Client: A loop tyrosine stands out at this site on a cytochrome b5 heme-binding domain-containing protein from Mesangiospermae. The binder is an antibody Fv.

Target: MDLTPQQLIQFNGSDPSKPIYVAINGRIYDVTAGKSFYGPGGAYAMFAGKDASRALAKMSKNEEDICPNLDGLSEKEMDVLNDWVKKFEAKYPVVGRVVS

Starting design: VH: EVQLVQSGAEVKKPGESLKISCKGSGYSFTDYWIAWVRQMPGKGLEWMGMIYPWDSYTRYSPSFQGQVTISADKSITTAYLQWSSLKASDTAMYYCARIDPKHGQSLAYWGQGTLVTVSS VL: DIVMTQTPLSSPVTLGQPASISCRSSQSLLDFLLDTFLSWLQQRPGQPPRLLIYKASSRASGVPDRFSGSGAGTDFTLKISRVEAEDVGVYYCMQNNVEPITFGGGTKVEIK

Consultant: That is Tyr44, which meets light-chain CDR-L1. H: and L: mark the binder's heavy and light chains, unprefixed residues are the target's, and numbering is sequential along each chain. All structures and binding effects here are computed, with no experimental test behind them. Each trial is compared with the incumbent, the best design so far.

Client: What does H:Tyr57Lys/L:Leu34Met do?

Consultant: H:Tyr57 lies against Lys35, and L:Leu34 against Met59. Predicted binding is far weaker, with no reliable placement of the antibody. A lysine beside Lys35 could be repelled, but the trial does not separate the two replacements.

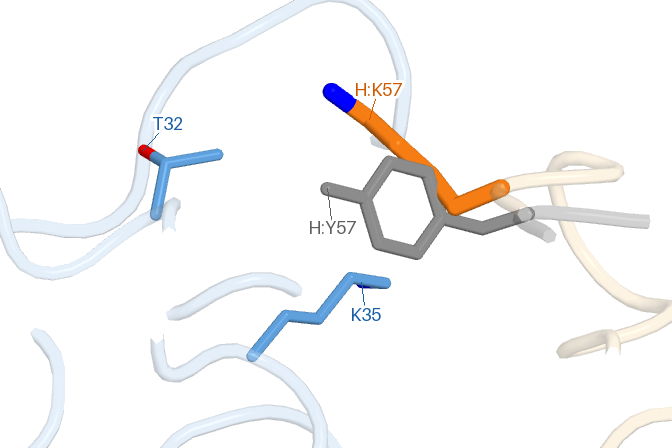
H:Tyr57Lys near Thr32 and Lys35, with the old side chain gray, the new one orange and target residues blue. Only one of the repeated predictions is pictured each time, with dashes for its possible hydrogen bonds; the text counts only contacts that most of the models share.

Client: And H:Asp55Met?

Consultant: H:Asp55, in CDR-H2, touches Pro16 and forms a salt bridge with Lys35. The variant scores far below the start, and its position on the target is uncertain. Methionine cannot pair with the lysine's charge, which probably explains the loss.

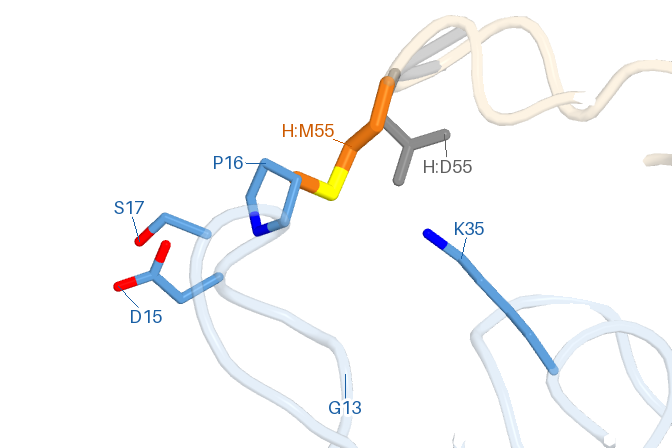
H:Asp55Met near Pro16 and Lys35, with the variant overlaid on the earlier pose.

Client: What about L:Phe37Leu?

Consultant: L:Phe37 rests against the target's Phe37 and Tyr44. This is a far poorer predicted binder, without a dependable docking geometry. With CDR-L1 as it is in the starting design, the ring may be needed to hold that aromatic cluster together.

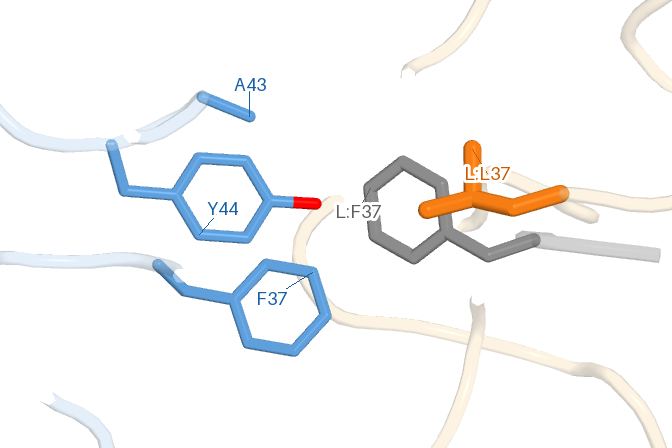
L:Phe37Leu beside the target's Phe37, Ala43 and Tyr44.

Client: How does L:Phe32Leu fare?

Consultant: L:Phe32 contacts Tyr44 and hydrogen-bonds to it through its own backbone. Predicted binding is far stronger, making this the incumbent. The leucine only grazes Trp84 and Lys87, but L:Leu33 now reaches Phe37, and L:Leu34 takes over both interactions with Tyr44. The smaller side chain seems to let its neighbors settle in.

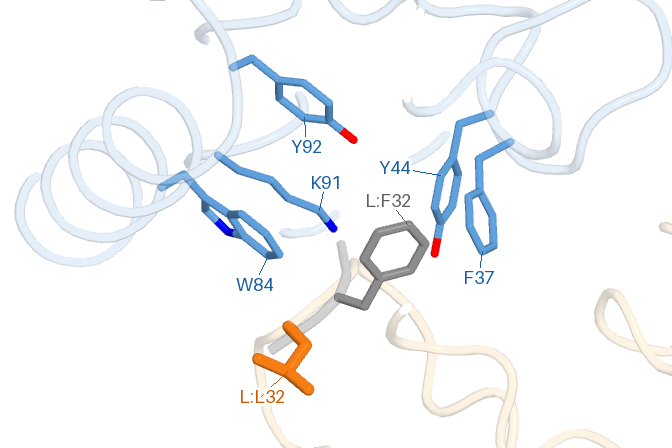
L:Phe32Leu with the target's Phe37, Tyr44 and Trp84.

Client: What happens with H:Trp33Tyr/L:Phe37His?

Consultant: H:Trp33, in CDR-H1, covers Lys35 and Ser36, while L:Phe37 meets Phe37 and Tyr44. The pair scores far below the incumbent and cannot be placed reliably. Either the smaller ring at H:33 or the more polar one at L:37 could be responsible.

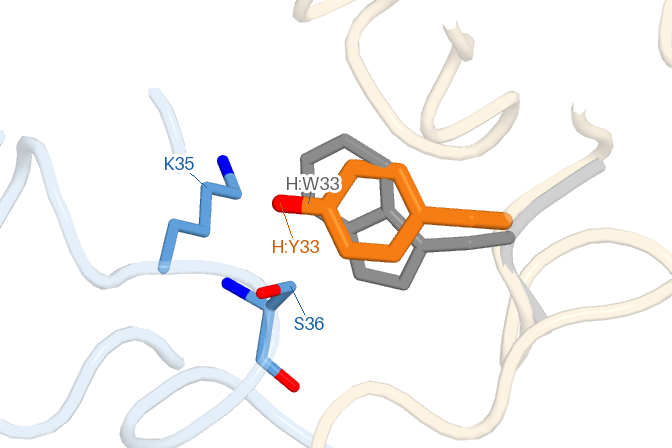
H:Trp33Tyr near Lys35 and Ser36, with the variant overlaid on the earlier pose.

Client: And H:Gln105Leu?

Consultant: From CDR-H3, H:Gln105 hydrogen-bonds to the backbone of Ser36 and Ala43 and nestles against Phe37 and Ala43. Predicted binding is much weaker, and no trustworthy arrangement emerges. Leucine offers similar bulk but no amide, suggesting that the hydrogen bonding matters.

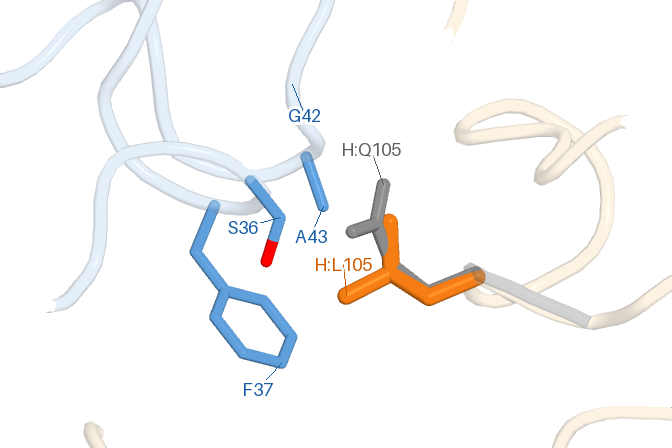
H:Gln105Leu near Ser36, Phe37 and Ala43, with the variant overlaid on the earlier pose.

Client: What comes of L:Leu34Tyr/L:Asn97Asp?

Consultant: L:Leu34 sits among Tyr44, Phe47, Leu56, Met59, Lys61 and Trp84, whereas L:Asn97 just brushes Lys91. The result is a poorer predicted binder. The tyrosine keeps only Met59, and the aspartate finds no lasting partner. H:Tyr52 gains Pro40, but other contacts with Thr32, Phe37 and Tyr44 disappear. Tyrosine may be too bulky for this largely hydrophobic pocket, though its effect is not isolated.

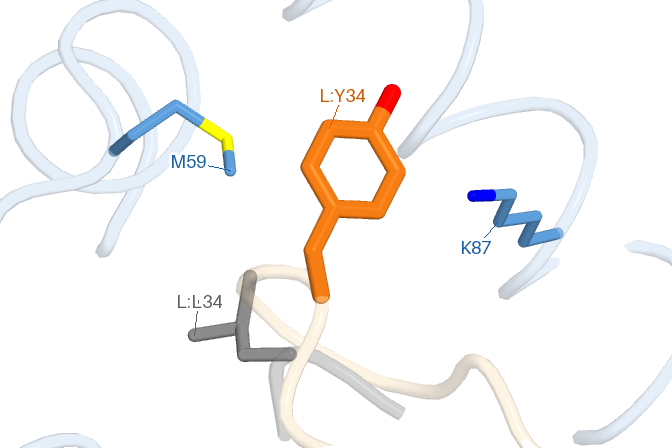
L:Leu34Tyr near Met59 and Lys87, with the old binder overlaid on the new pose.

Client: What about L:Val98Asp?

Consultant: L:Val98, in CDR-L3, makes no consistent contact with the target. The variant scores above the incumbent and takes its place. The aspartate forms a salt bridge with Lys91, so the gain probably comes from giving an idle position a complementary charge.

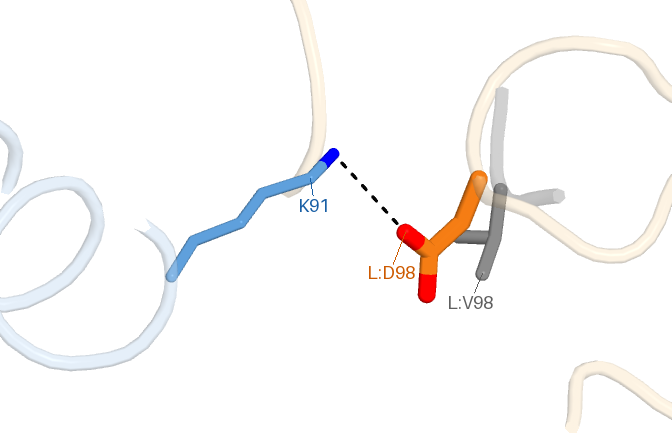
L:Val98Asp beside Lys91.

Client: How does H:Tyr32Ile/H:Gln105Gly do?

Consultant: H:Tyr32 has no regular target partner, while H:Gln105 bonds to the Ser36 backbone and touches Phe37 and Ala43. Predicted binding is far weaker. The antibody shifts, leaving the glycine in faint contact with Ala90 and Lys91 and the isoleucine unengaged. Losing the glutamine looks the likelier cause.

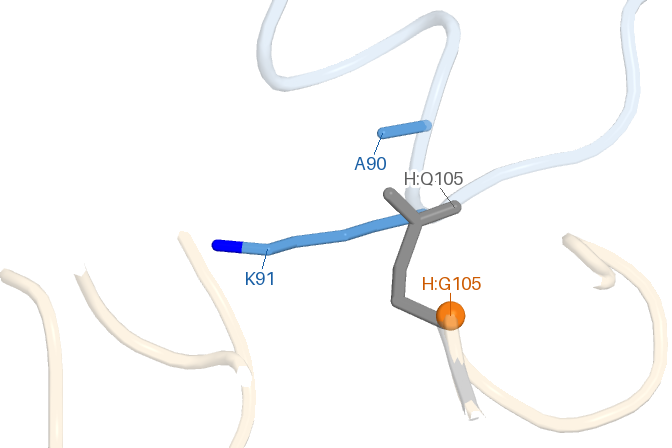
H:Gln105Gly near Ala90 and Lys91, with the old binder overlaid on the new pose.

Client: And H:Gln105Gly alone?

Consultant: It removes the same side chain from Ser36, Phe37 and Ala43, and scores far below the incumbent. Glycine holds no stable contact there. This replacement is thus enough for a large loss, presumably because both hydrogen bonding and packing vanish.

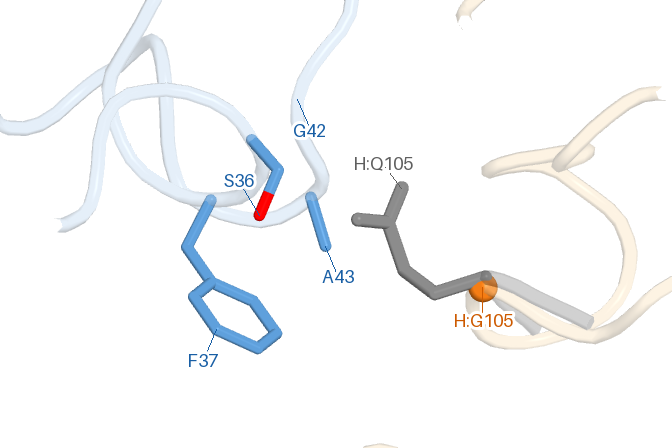
H:Gln105Gly beside Ser36, Phe37, Gly42 and Ala43.

Client: What does L:Phe37Leu do in the current incumbent?

Consultant: Here the ring touches Phe37, Ala43 and Tyr44. Predicted binding is about the same, so the incumbent stays. Leucine retains only Phe37, while L:Asp31 and L:Leu32 pick up Tyr44. The loop also loses backbone bonds to Lys87 and Tyr44, and L:Leu33 leaves Phe37. Since this replacement is so costly in the starting design, the altered light chain apparently compensates in a way the original cannot.

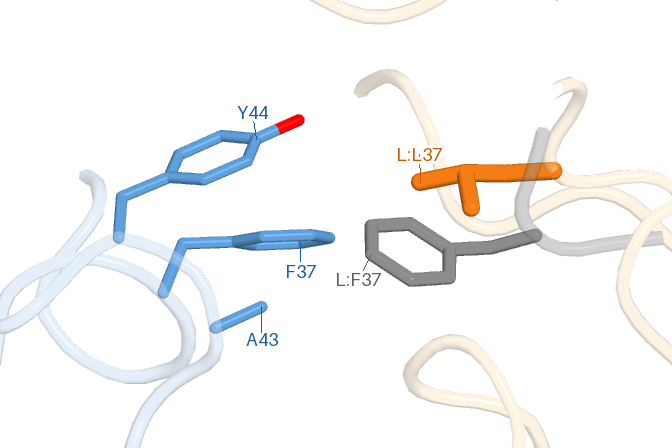
L:Phe37Leu with the target's Phe37, Ala43 and Tyr44.

Client: What about L:Asn97Trp?

Consultant: The asparagine only skims Lys91. Tryptophan makes a poorer predicted binder, with merely glancing contacts to Phe37, Lys87 and Lys91. CDR-L1 gains packing against Tyr44, Phe47 and Trp84 but gives up a Phe37 contact and backbone bonds to Lys87 and Tyr44. Crowding is possible, yet the previous trial tolerates the same losses, so the contacts do not settle why.

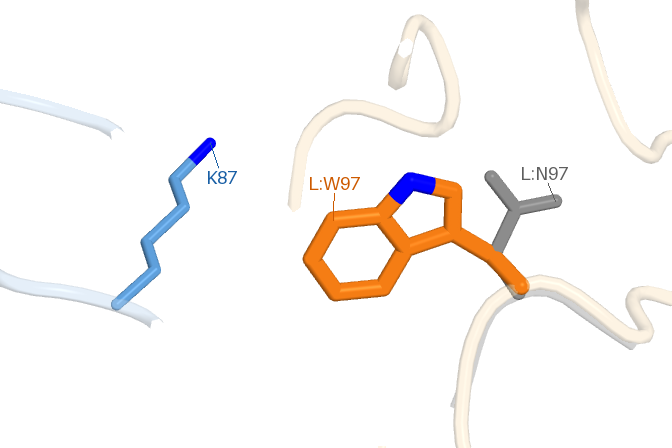
L:Asn97Trp beside Lys87.

Client: And H:Tyr52Pro/H:Tyr57Arg?

Consultant: Both tyrosines lie against Lys35, and H:Tyr57 also touches Thr32 and bonds to its backbone. This variant scores far below the incumbent, with no well-defined placement. Proline could distort CDR-H2, and arginine could repel Lys35, but their effects cannot be told apart.

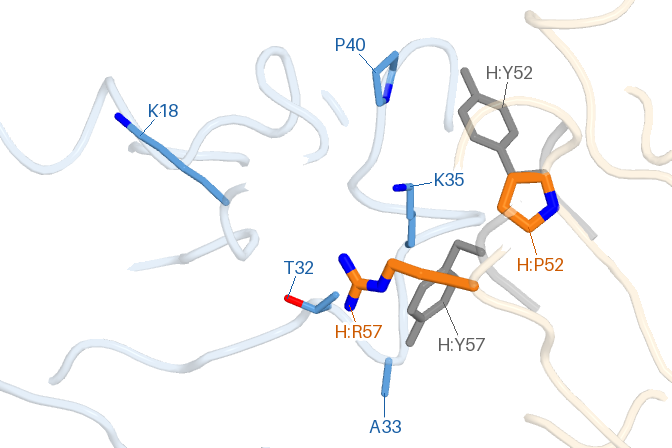
H:Tyr52Pro/H:Tyr57Arg near Thr32, Lys35 and Pro40, with the variant overlaid on the earlier pose.

Client: How does H:Ile99Leu/L:Leu34Met fare?

Consultant: H:Ile99, in CDR-H3, lacks a persistent contact. L:Leu34 bonds through its backbone to Tyr44, in the pocket that Tyr44 forms with Phe47, Leu56, Met59 and Trp84. Predicted binding is stronger, and both replacements are carried forward. Methionine preserves those interactions and adds Ser60, while H:Leu99 lightly meets Ser36. A longer, flexible chain may suit the pocket, although either replacement could supply the gain.

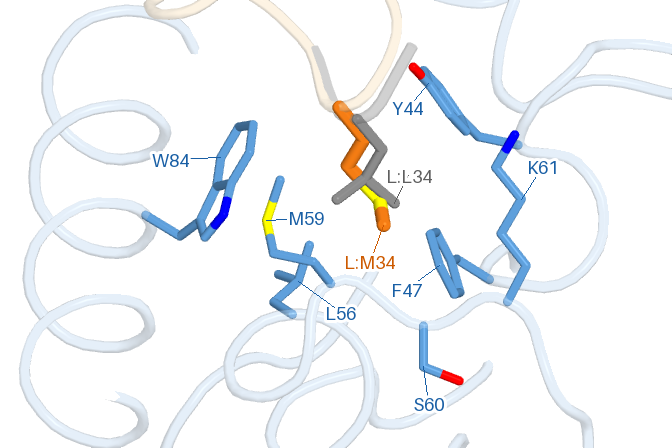
L:Leu34Met among Tyr44, Phe47, Leu56, Met59, Ser60 and Trp84.

Client: What happens with L:Asp31Asn?

Consultant: The backbone of L:Asp31 hydrogen-bonds to Lys87. The variant scores about level with the incumbent and is not kept. Asparagine lies against Tyr44, L:Leu32 bonds to Tyr44 and touches Tyr38, and H:Arg59 bonds to the Ala33 backbone. Meanwhile L:Met34 loses Tyr44 and L:Leu33 loses Phe37, so gains and losses plausibly cancel.

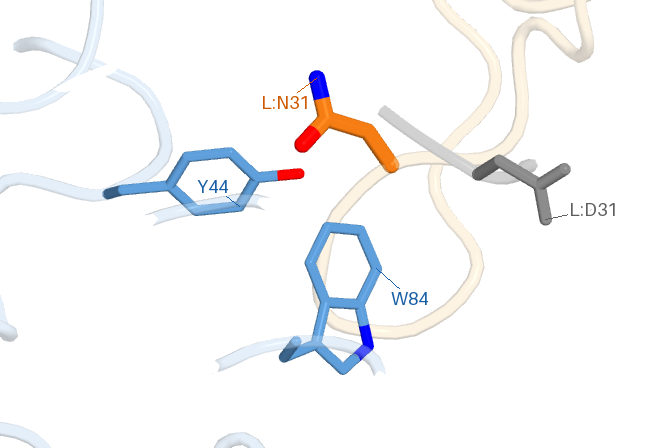
L:Asp31Asn near Tyr44 and Trp84, with the old binder overlaid on the new pose.

Client: And H:Leu99Asp?

Consultant: H:Leu99 has only its marginal contact with Ser36. With aspartate, predicted binding is weaker, and even that contact fades. So small a change at the interface explains little; perhaps a charge is unwelcome at the base of CDR-H3.

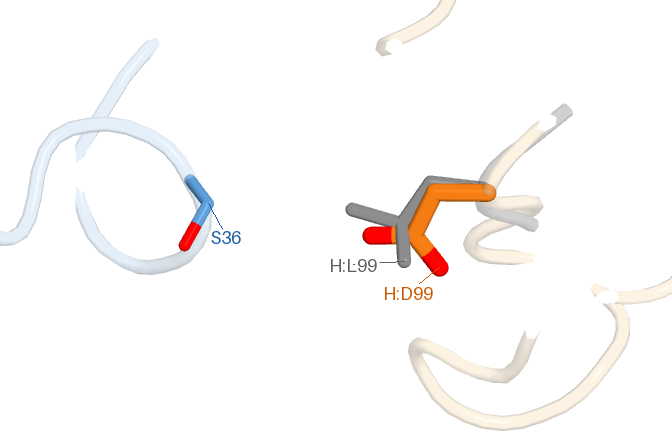
H:Leu99Asp beside Ser36.

Client: What about L:Leu33Gly?

Consultant: L:Leu33 leans on Phe37 and Tyr44. Predicted binding is essentially unchanged, and the incumbent remains. Glycine just grazes Tyr44, Met59 and Trp84, and L:Asp35 stops packing against Tyr44, but L:Lys55 is no longer close to Lys61. Relief of that repulsion may offset the lost packing.

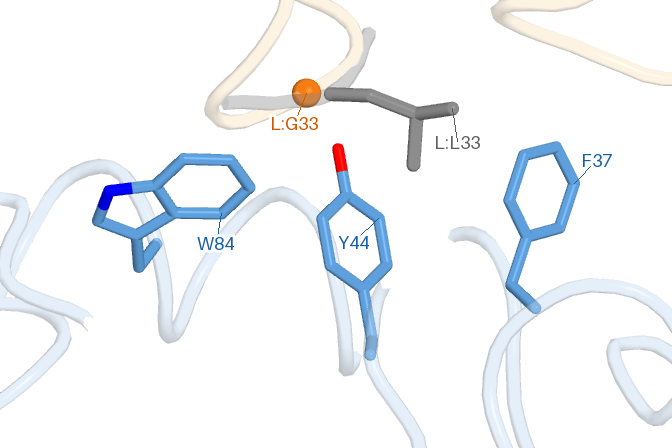
L:Leu33Gly near Phe37, Tyr44 and Trp84.

Client: Which design comes out best overall?

Consultant: The one carrying H:Ile99Leu/L:Phe32Leu/L:Leu34Met/L:Val98Asp. It is a far better predicted binder than the start, and its interface is modeled with confidence.

Final design: VH: EVQLVQSGAEVKKPGESLKISCKGSGYSFTDYWIAWVRQMPGKGLEWMGMIYPWDSYTRYSPSFQGQVTISADKSITTAYLQWSSLKASDTAMYYCARLDPKHGQSLAYWGQGTLVTVSS VL: DIVMTQTPLSSPVTLGQPASISCRSSQSLLDLLMDTFLSWLQQRPGQPPRLLIYKASSRASGVPDRFSGSGAGTDFTLKISRVEAEDVGVYYCMQNNDEPITFGGGTKVEIK

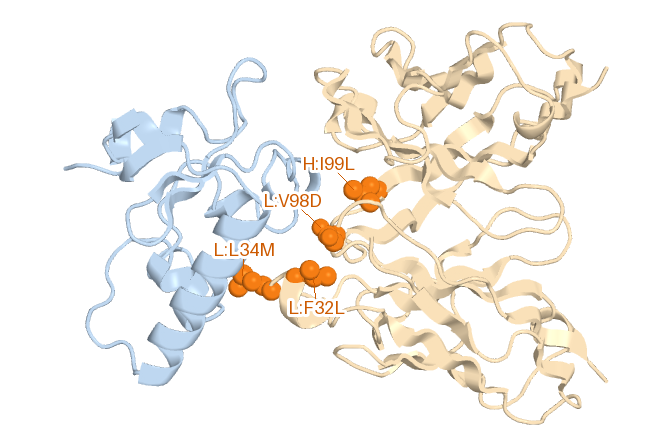
The final complex, with the target pale blue, the binder pale orange and side chains that differ from the start as orange spheres.

Client: So what does this target want from a binder?

Consultant: The predictions favor acidic side chains facing its lysines: H:Asp55 at Lys35 and L:Asp98 at Lys91. L:Asp35 similarly pairs with Lys61, though no trial tests it. They also favor glutamine at H:105, whose amide reaches the target's backbone. Aromatics at H:33, H:52 and H:57 surround Lys35 and look worth keeping, on the evidence of paired replacements only.

Around Tyr44, the preference is for leucine over phenylalanine at L:32 and, apparently, a flexible hydrophobic side chain such as methionine in the pocket at L:34. L:31 and L:33 allow some latitude, while L:37 accepts leucine only in some surroundings.

The predictions argue against removing the H:55 charge or the H:105 amide, and against aspartate at H:99 or tryptophan at L:97. Less certainly, they discourage a positive charge at H:57 and tyrosine at L:34.